# Fitting an antibody Fv to a bacterial poly(A) polymerase

This site on a bacterial poly(A) polymerase, possibly a single domain of the enzyme, posed a mixed chemical problem. Nonpolar side chains from helices, strands and loops lay beside charged residues and exposed backbone, so a binder had to cover greasy surface without stranding polar groups. All structures and binding outcomes here were computed, and none was measured in an assay.

Target sequence: MKIKNITDIDGFFKVIDSCQGKVELITGEGDRLNLKSKLCQYVSLTSILKTDVEIPELELVAYEPEDTEKIIKFLMKG

Starting Fv: VH: QVQLQQSGTELVMPGASVKMSCKASGYTFTGYYIHWVKQRPGQGLEWIGSIFPRTGDTSHNEKFKGKATLTVDESSSTAYMQLSSLTSEDSAVYFCSRSGFISFTLNYWGQGTSVTVSS VL: DIVLTQSPAILSVSPGERVSFSCRASQNDDIDVHWYQQRTNESPRLIIKYTNELMSGIPSRFSGSGSGTDFTLSINSVESEDIADYYCQQDWDLPLTFGGGTKLELK

In silico complex, binder last:
């Protein structure tokens, strides 16, 4: 699913933490970040996901159907 | 096009410090991490650390904590690395690299800065 | 730290042959590896990301595969321009680590 701006970053990571399986963030340039990886703790996603820099198109991919549902519900509230 | 232009060769004495530069162009400098990688002659690649230019936040390989200091100058789109207390083990080529937007794949590389510490 | 072990240290092959480079991770079943080519006196170049995604401009004779702890870079018909050192790298955790490299030579 495609995403552009996330205003509730803390809520976003709480939803990701509740996911059972792998969840990836993918850019239009083809970069990927496993949101459950240890690397994710070091990447400044709060700064990257805000809109003060031109952001490449972002896609969120969950590999479990229930996780996809949780994420869609969160994004629809926003 | 993304370009990383590094400063020139350094010939230095043991115990001295050296500061090298990595000037970035062709992209929004503050939006991407800059990494530094060491390569001794005829040997492999070793990650030194990274810096996020907008915040100045750094991460270091523990081996280089205290050895390497990473900084940026946003106004000139330039990243810097200073190596202190130089020994012959610091003789190497040092690369700067820009990673992906959200990953630490090393997508673009400078040409390298050669440092030789005289014995 | 995640250790990447590359084997063999040197591959010697004839032009047109298929060659495979091995990269083995010390832990973690969910990592990907990224592959770099470094020709003599040049900077490394990212050729494959996320185990099997070929970078733009890299010839289709290059491919990557693997999962778990075992990863492979392959060239299905080696050309003289492929003479280089090849490194795998992980970005699952810090510090970023590279394999020790494999040197490709032509006979």
């Amino acid at each position: 699913m495609k995403i552009k701006n996330i205003t509730d970053i803390d809520g976003f990571f709480k939803v990701i933490d509740s996911c059972q399986g792998k969840v990836e963030l993918i850019t239009g340039e083809g970069d990927r970040l496993n949101l459950k990886s240890k690397l994710c703790q070091y990447v400044s996603l709060t700064s990257i996901l805000k809109t003060d820099v031109e952001i490449p198109e972002l896609e969120l991919v969950a590999y479990e159907p229930e996780d996809t549902e949780k994420i869609i519900k969160f994004l629809m509230k926003g | 096009q993304v370009q990383l232009q590094q400063s020139g060769t350094e010939l230095v004495m043991p115990g001295a410090s050296v500061k090298m530069s990595c000037k970035a162009s062709g992209y929004t400098f503050t939006g991407y991490y800059i990494h530094w990688v060491k390569q001794r002659p005829g040997q492999g690649l070793e990650w030194i650390g990274s810096i996020f230019p907008r915040t100045g936040d750094t991460s270091h390989n523990e081996k280089f904590k205290g050895k390497a200091t990473l900084t940026v100058d946003e106004s000139s789109s330039t990243a810097y690395m200073q190596l202190s207390s130089l020994t012959s083990e610091d003789s190497a080529v040092y690369f700067c690299s820009r990673s992906g937007f959200i990953s630490f794949t090393l997508n673009y590389w400078g040409q390298g800065t050669s440092v030789t510490v005289s014995s | 730290d995640i250790v990447l072990t590359q084997s063999p240290a040197i591959l010697s092959v004839s032009p047109g042959e298929r060659v495979s480079f091995s990269c083995r991770a010390s832990q973690n079943d969910d990592i990907d590896v990224h592959w770099y080519q470094q020709r003599t006196n040049e900077s490394p170049r990212l050729i494959i990301k996320y185990t099997n995604e070929l970078m733009s401009g890299i010839p289709s004779r290059f491919s990557g595969s693997g999962s778990g702890t075992d990863f492979t870079l392959s060239i299905n018909s080696v050309e003289s321009e492929d003479i280089a050192d090849y490194y795998c790298q992980q970005d699952w955790d810090l510090p970023l680590t590279f394999g020790g490299g494999t040197k490709l030579e032509l006979k």

Numbering runs sequentially along each chain, without an antibody numbering scheme. Binder residues are labelled VH or VL, and unlabelled residues belong to the target. Each variant was compared with its parent sequence, the best design up to that point.

## VH D57T

VH Asp57, in CDR-H2, had no persistent target contact. With D57T, predicted binding matched the parent sequence. Threonine made no contact either, which probably explained the indifference.

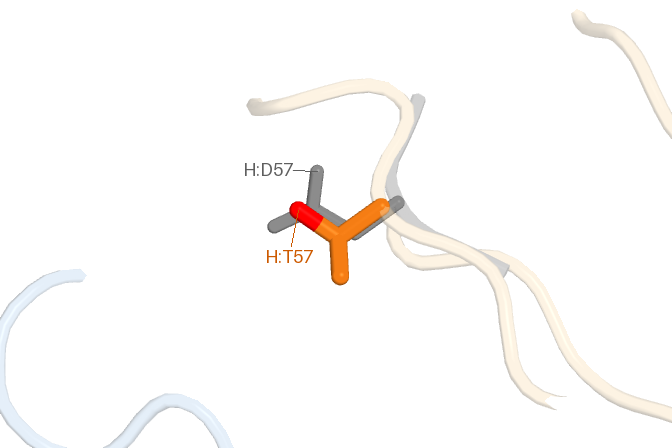
VH D57T, with no target residue near enough to draw; close-ups show old side chains in gray, new ones in orange and target residues in blue. Only one of the repeated predictions is pictured each time, with dashes for its possible hydrogen bonds; the text counts only contacts that most of the models share.

## VH Y33H + VL I31Y + VL D91E

VH Tyr33 hydrogen-bonded to the Tyr42 and Ser44 backbone and lay against Val43. VL Ile31 was free, and VL Asp91 touched Leu39. According to the model, these substitutions left binding essentially unaffected. Histidine kept the Tyr42 bond and Val43 contact, tyrosine grazed Asn34, and glutamate still met Leu39. A smaller polar ring apparently covered much of VH Tyr33's role.

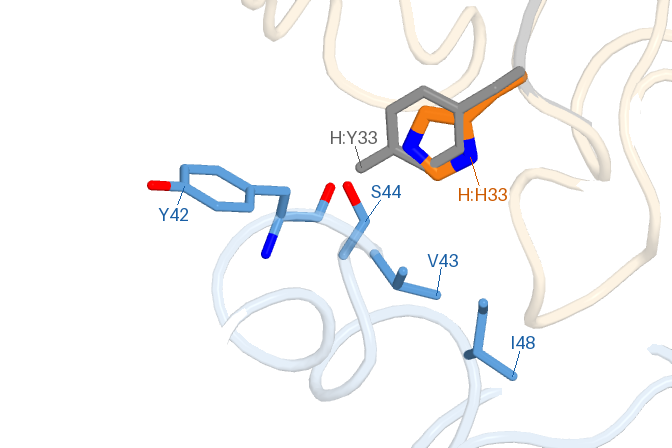
VH Y33H with target Tyr42, Val43, Ser44 and Ile48.

## VH N107E

VH Asn107, in CDR-H3, brushed Asp31. N107E left the complex's predicted stability about unchanged. Glutamate made no steady contact, suggesting that the original touch contributed little.

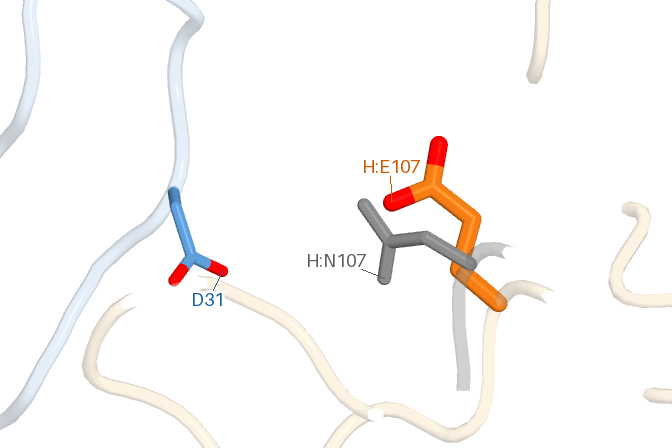
VH N107E with target Asp31.

## VH G31S + F52L + S103A

VH Gly31 was out of contact, VH Phe52 rested on Ser44, and VH Ser103 skimmed Asp31 and Arg32. The variant's modelled interaction kept the parent's strength. Serine stayed clear, leucine only grazed Ser44, and alanine kept the light contacts. Neither the lost ring nor the lost hydroxyl seemed essential.

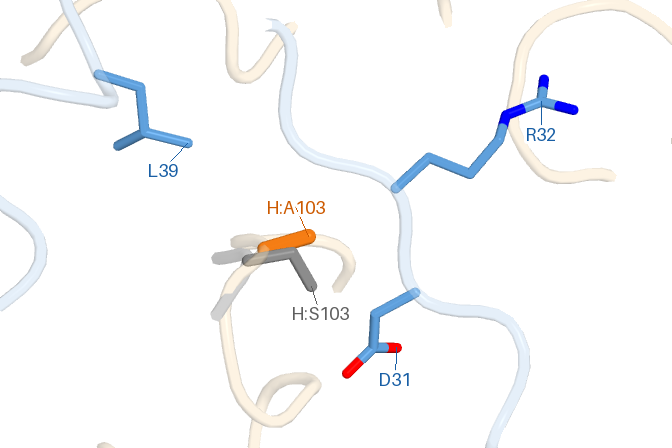
VH S103A with target Asp31, Arg32 and Leu39.

## VH G31L + VL I31Y + VL W92G

Neither position 31 engaged the target. VL Trp92, in CDR-L3, lay against Asn34 and Ser37 and made backbone hydrogen bonds with Lys38 and Leu39. The prediction was a probable improvement, and this variant became the parent sequence.

VH Leu31 reached Ile55, VL Tyr31 remained free, and VL Gly92 kept the Leu39 backbone bond. VH Phe101 also gained Leu58. Added nonpolar coverage plausibly helped, although no substitution was isolated.

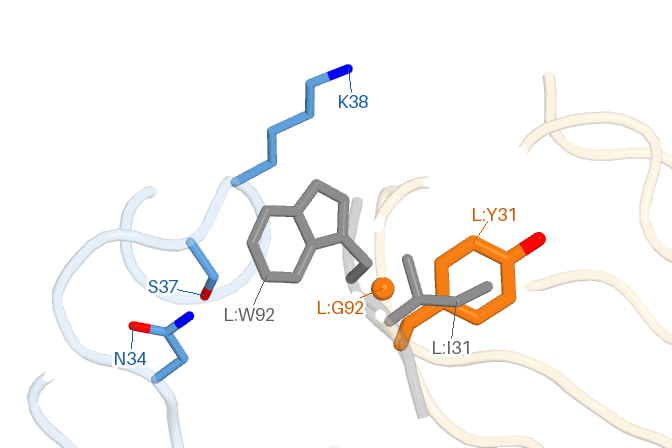
VL W92G and VL I31Y with target Asn34, Ser37 and Lys38.

## VH N107D

VH Asn107 still brushed Asp31. With N107D, predicted binding came out weaker. Aspartate had no steady contact, while VH Tyr33 lost its Tyr42 bond and VH Phe101 its backbone bond to Asp31. Charge repulsion alone was an unconvincing explanation, since glutamate had been tolerated in the earlier parent.

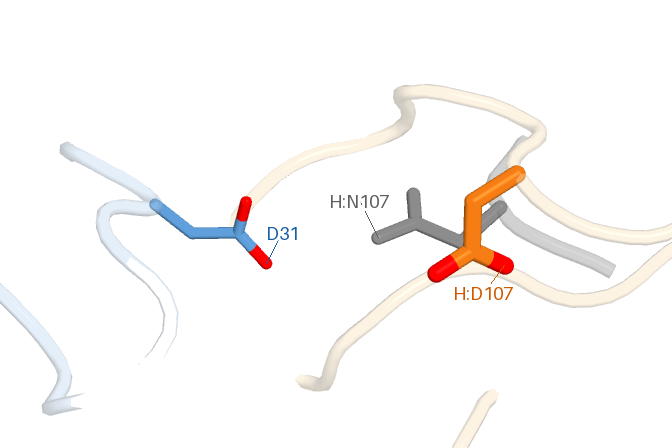
VH N107D with target Asp31.

## VH L31K + Y33I + F104R

VH Leu31 touched Ile55, VH Tyr33 held the Tyr42–Ser44 stretch, and VH Phe104 lay on Leu39. After these substitutions, the parent remained the better predicted binder. Lysine only grazed Glu54, isoleucine lost contact, and arginine stayed against Leu39. Losing hydrogen bonds and placing charge beside nonpolar surface were both plausible costs.

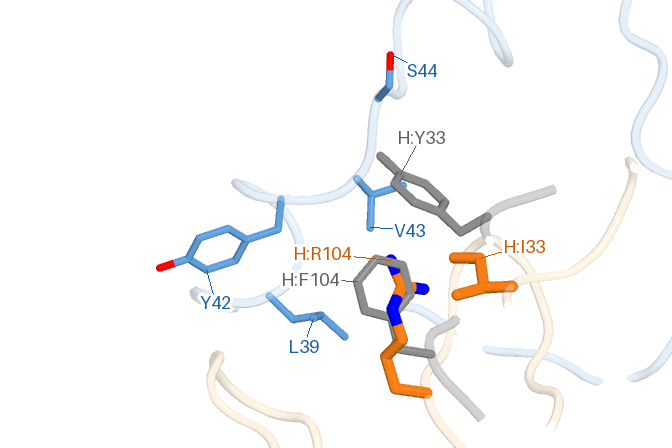
VH F104R and VH Y33I with target Leu39, Tyr42, Val43 and Ser44.

## VH Y32L + VH S59G + VL Y50W

VH Tyr32 skimmed Glu29 and Pro56, and VH Ser59 was free. VL Tyr50, in CDR-L2, lay against Asp31 and Arg32 and hydrogen-bonded to the latter's backbone. The model showed binding falling sharply. Leucine and glycine made no contact, and tryptophan kept only the packing against Arg32. The missing hydrogen bond may have mattered, as may VH Leu31's separation from Ile55.

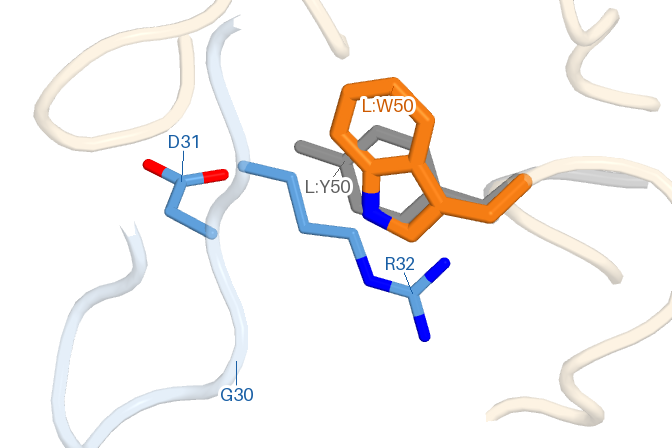
VL Y50W with target Gly30, Asp31 and Arg32.

## VH R98E + VH I102D + VL D93K

VH Arg98 grazed Glu29, and VL Asp93 touched Lys38. VH Ile102, in CDR-H3, nestled among Leu25, Thr27, Asp31, Arg32 and Leu33. The combination greatly destabilized the predicted complex. No reliable pose emerged, so new contacts could not be read. Possible causes included burying a carboxylate and putting like charges near Glu29 and Lys38.

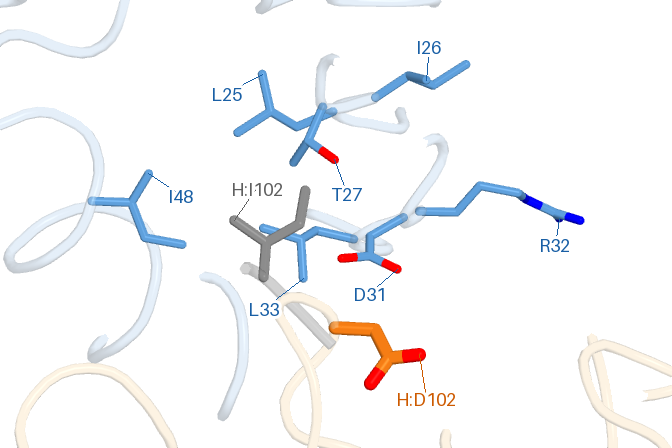
VH I102D with target Leu25, Ile26, Thr27, Asp31, Arg32, Leu33 and Ile48.

## VH R54Y + VH F101R + VL D91E

VH Arg54 hydrogen-bonded to Thr51, and VL Asp91 touched Leu39. VH Phe101 spanned Thr27, Ile48, Ile55, Pro56 and Leu58, with a backbone bond to Asp31. The modelled interaction held roughly the parent's strength. Tyrosine settled on Ser47, glutamate stayed on Leu39, and arginine kept only Ile55 and the backbone bond. Either the phenyl ring was dispensable or the other substitutions compensated.

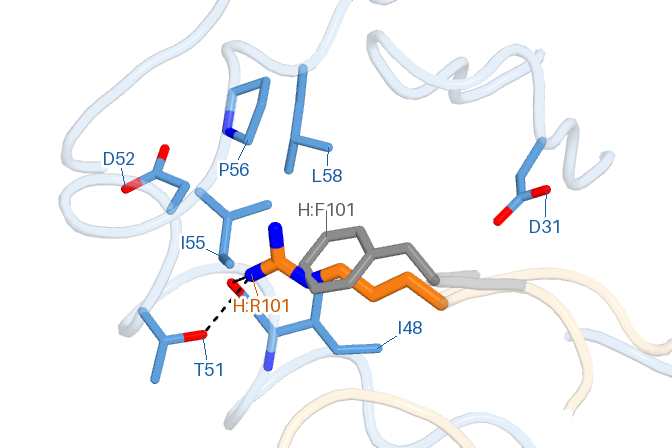
VH F101R with target Asp31, Ile48, Thr51, Asp52, Ile55, Pro56 and Leu58.

## VH R54Q + VH F101Y + VL L94V

VH Arg54 bonded to Thr51, VH Phe101 covered the patch around Ile48, and VL Leu94 touched Tyr42. The prediction was a probable impairment. Tyrosine and valine preserved their predecessors' contacts, while glutamine merely brushed Ser47 and VH Phe52 lost Ile48. These modest shifts did not clearly explain the decline.

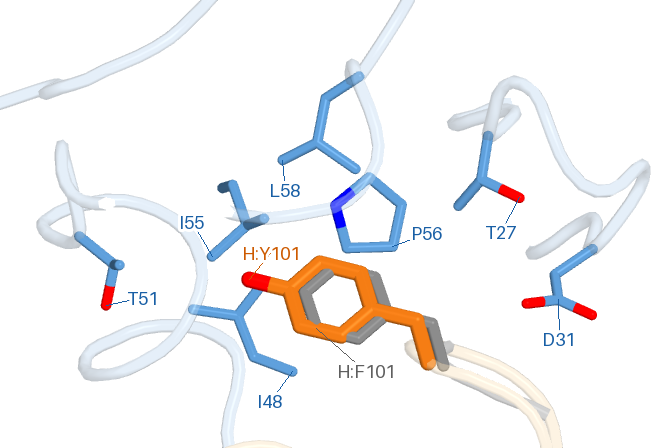
VH F101Y with target Thr27, Asp31, Ile48, Thr51, Ile55, Pro56 and Leu58.

## VH Y33L + VH I102T + VL G92D

VH Tyr33 bonded to Tyr42 and Ser44, VH Ile102 sat against Leu25 and Leu33, and VL Gly92 bonded to the Leu39 backbone. Predicted binding came out far weaker, and the model could not place the Fv with confidence. Leucine lacked a hydrogen-bonding side chain and threonine offered less nonpolar surface, but the blame could not be apportioned.

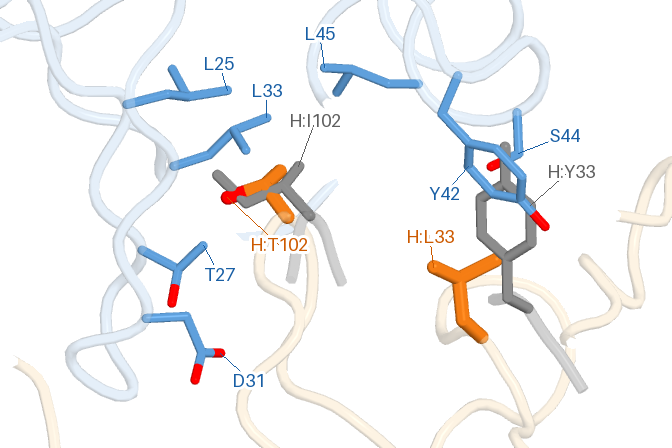
VH I102T and VH Y33L with target Leu25, Thr27, Asp31, Leu33, Tyr42, Ser44 and Leu45.

## VL D29P

VL Asp29, in CDR-L1, lightly touched Lys38. The D29P variant matched the parent as a predicted binder. Proline made no contact, so this peripheral charge probably added little.

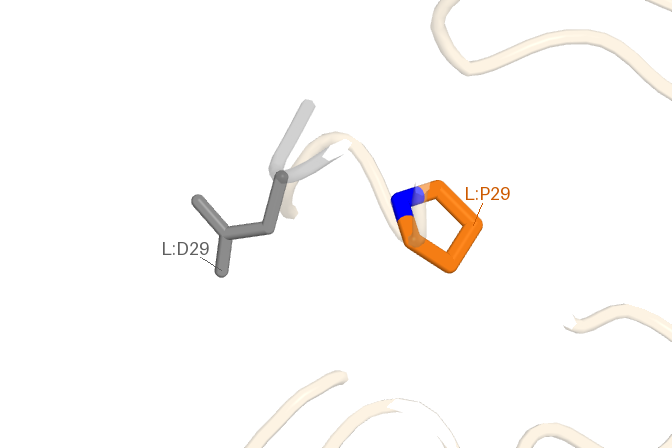
VL D29P, with the old binder laid onto the new pose and no target residue near enough to draw.

## VH F101P + VH T105P + VL G92W

VH Phe101 covered its broad patch, VH Thr105 grazed Asp31, and VL Gly92 bonded to Leu39. According to the model, binding decreased. VH Pro101 touched only Ile55, VH Pro105 touched nothing, and tryptophan kept the Leu39 bond. The backbone bond from VH position 101 to Asp31 disappeared, perhaps because proline lacks an amide hydrogen or because the prolines reshaped CDR-H3.

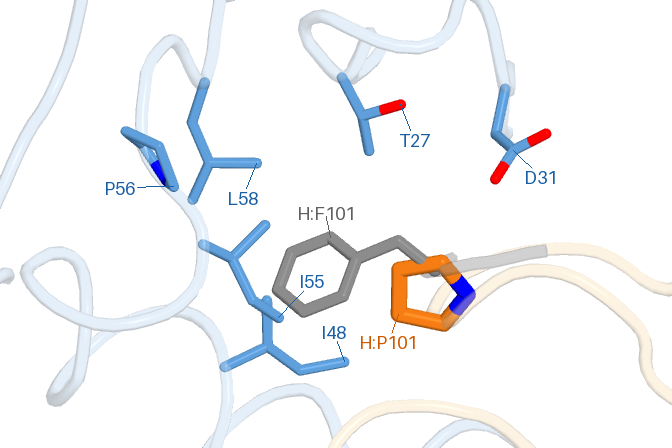
VH F101P with target Thr27, Asp31, Ile48, Ile55, Pro56 and Leu58.

## VH F101L

VH Phe101 reached from Thr27 and Ile48 to Ile55, Pro56 and Leu58. F101L left predicted stability about unchanged. Leucine kept Thr27, Ile48 and the Asp31 backbone bond, suggesting that the ring's full reach was unnecessary.

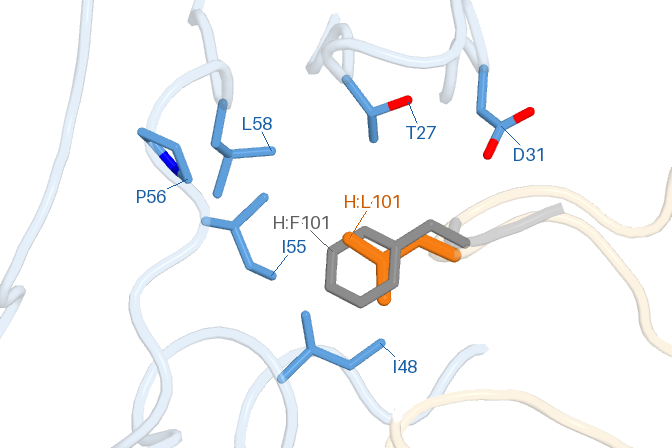
VH F101L with target Thr27, Asp31, Ile48, Ile55, Pro56 and Leu58.

## VH L31R + S59G + R98Q

VH Leu31 lay on Ile55, VH Ser59 was free, and VH Arg98 skimmed Glu29. The modelled interaction lost much of the parent's strength. Arginine bonded to the Glu54 backbone and touched Pro56 instead of Ile55, while glycine and glutamine made no contact. Losing Ile55 may have hurt, but both variants containing S59G fell sharply, so an indirect effect on CDR-H2 was also possible.

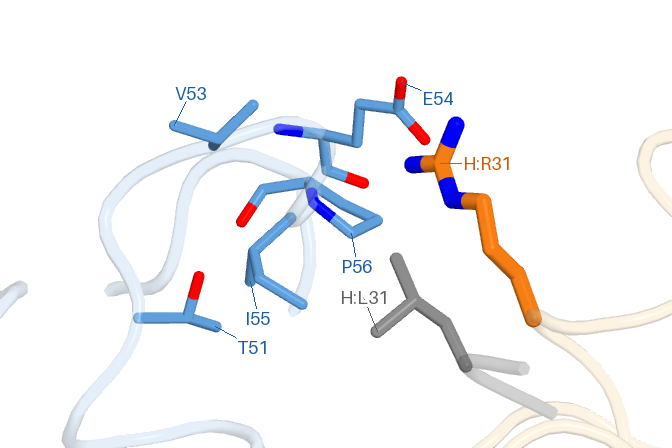
VH L31R with target Thr51, Val53, Glu54, Ile55 and Pro56.

## VH R54L

VH Arg54, in CDR-H2, lay against Thr51 and hydrogen-bonded to it. The prediction for R54L was a probable improvement, and it was carried forward. Leucine rested on Ser47, and VH Leu31 gained Val53, although VL Gly92 lost its Leu39 bond. A compact nonpolar side chain may have fitted this edge better than a long charged one. The earlier tyrosine and glutamine, tested alongside other substitutions, had brought no gain.

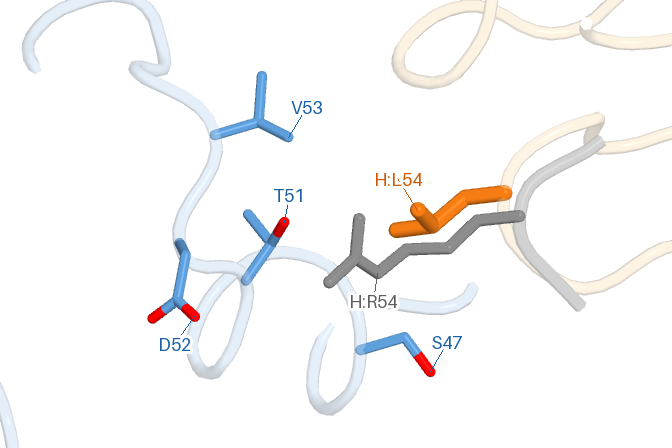
VH R54L with target Ser47, Thr51, Asp52 and Val53.

## VH T30K + VL V33L + VL D91E

VH Thr30 and VL Val33 were out of contact, and VL Asp91 now only grazed Leu39. Predicted binding came out stronger, making this variant the parent sequence. Lysine lay against Val53, presumably through its hydrocarbon stem, glutamate packed against Leu39, and leucine remained free. VL Lys49 gained a bond to the Gly30 backbone. The credit stayed shared, particularly as D91E had appeared in two neutral variants.

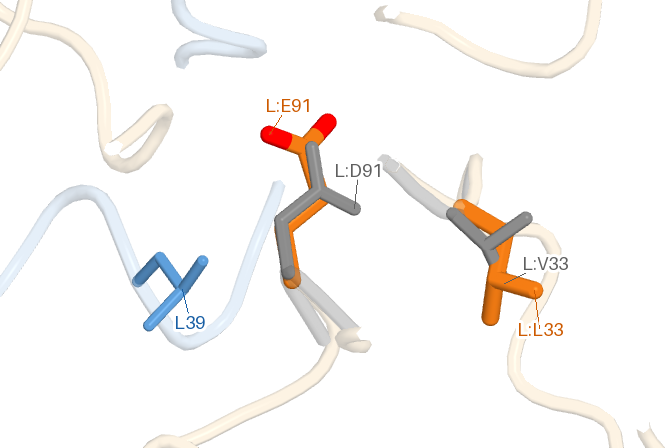
VL D91E and VL V33L with target Leu39.

## The resulting design

The best design carried VH T30K + G31L + R54L and VL I31Y + V33L + D91E + W92G. Its predicted binding was far better than the start's, with a confidently modelled interface.

Final Fv: VH: QVQLQQSGTELVMPGASVKMSCKASGYTFKLYYIHWVKQRPGQGLEWIGSIFPLTGDTSHNEKFKGKATLTVDESSSTAYMQLSSLTSEDSAVYFCSRSGFISFTLNYWGQGTSVTVSS VL: DIVLTQSPAILSVSPGERVSFSCRASQNDDYDLHWYQQRTNESPRLIIKYTNELMSGIPSRFSGSGSGTDFTLSINSVESEDIADYYCQQEGDLPLTFGGGTKLELK

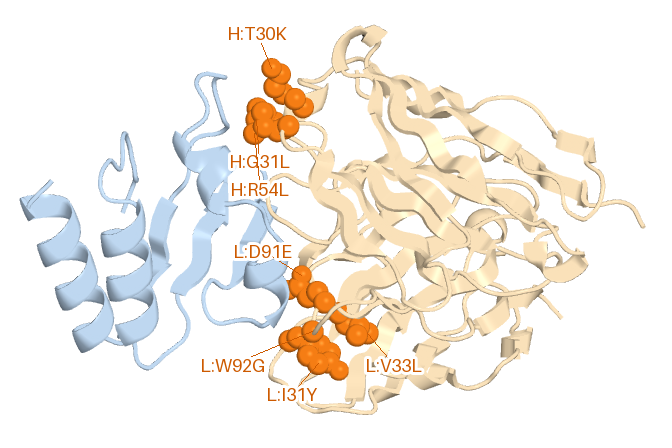
The final complex, with the target in pale blue, the binder in pale orange and side chains differing from the start as orange spheres.

## What the predictions favored

The predictions favored a nonpolar CDR-H3 core: VH Ile102 against Leu25 and Leu33, VH Phe104 against Leu39 and Val43, and phenylalanine or leucine at VH 101 against Thr27 and Ile48, with its backbone bonded to Asp31. Around it, they favored a hydrogen-bonding ring at VH 33 for the Tyr42–Ser44 backbone, and VL Tyr50 and VL Glu53 engaging Arg32. At the edge, leucines at VH 31 and 54 covered Val53, Ile55 and Ser47. VL 92 needed no large side chain.

The clearest single substitution to avoid was VH N107D. Other warnings came from combined substitutions and were less certain: polar residues at VH 102, aliphatic ones at VH 33, positive charge at VH 31 or 104, prolines in CDR-H3, tryptophan at VL 50, glycine at VH 59 and loss of VH Arg98.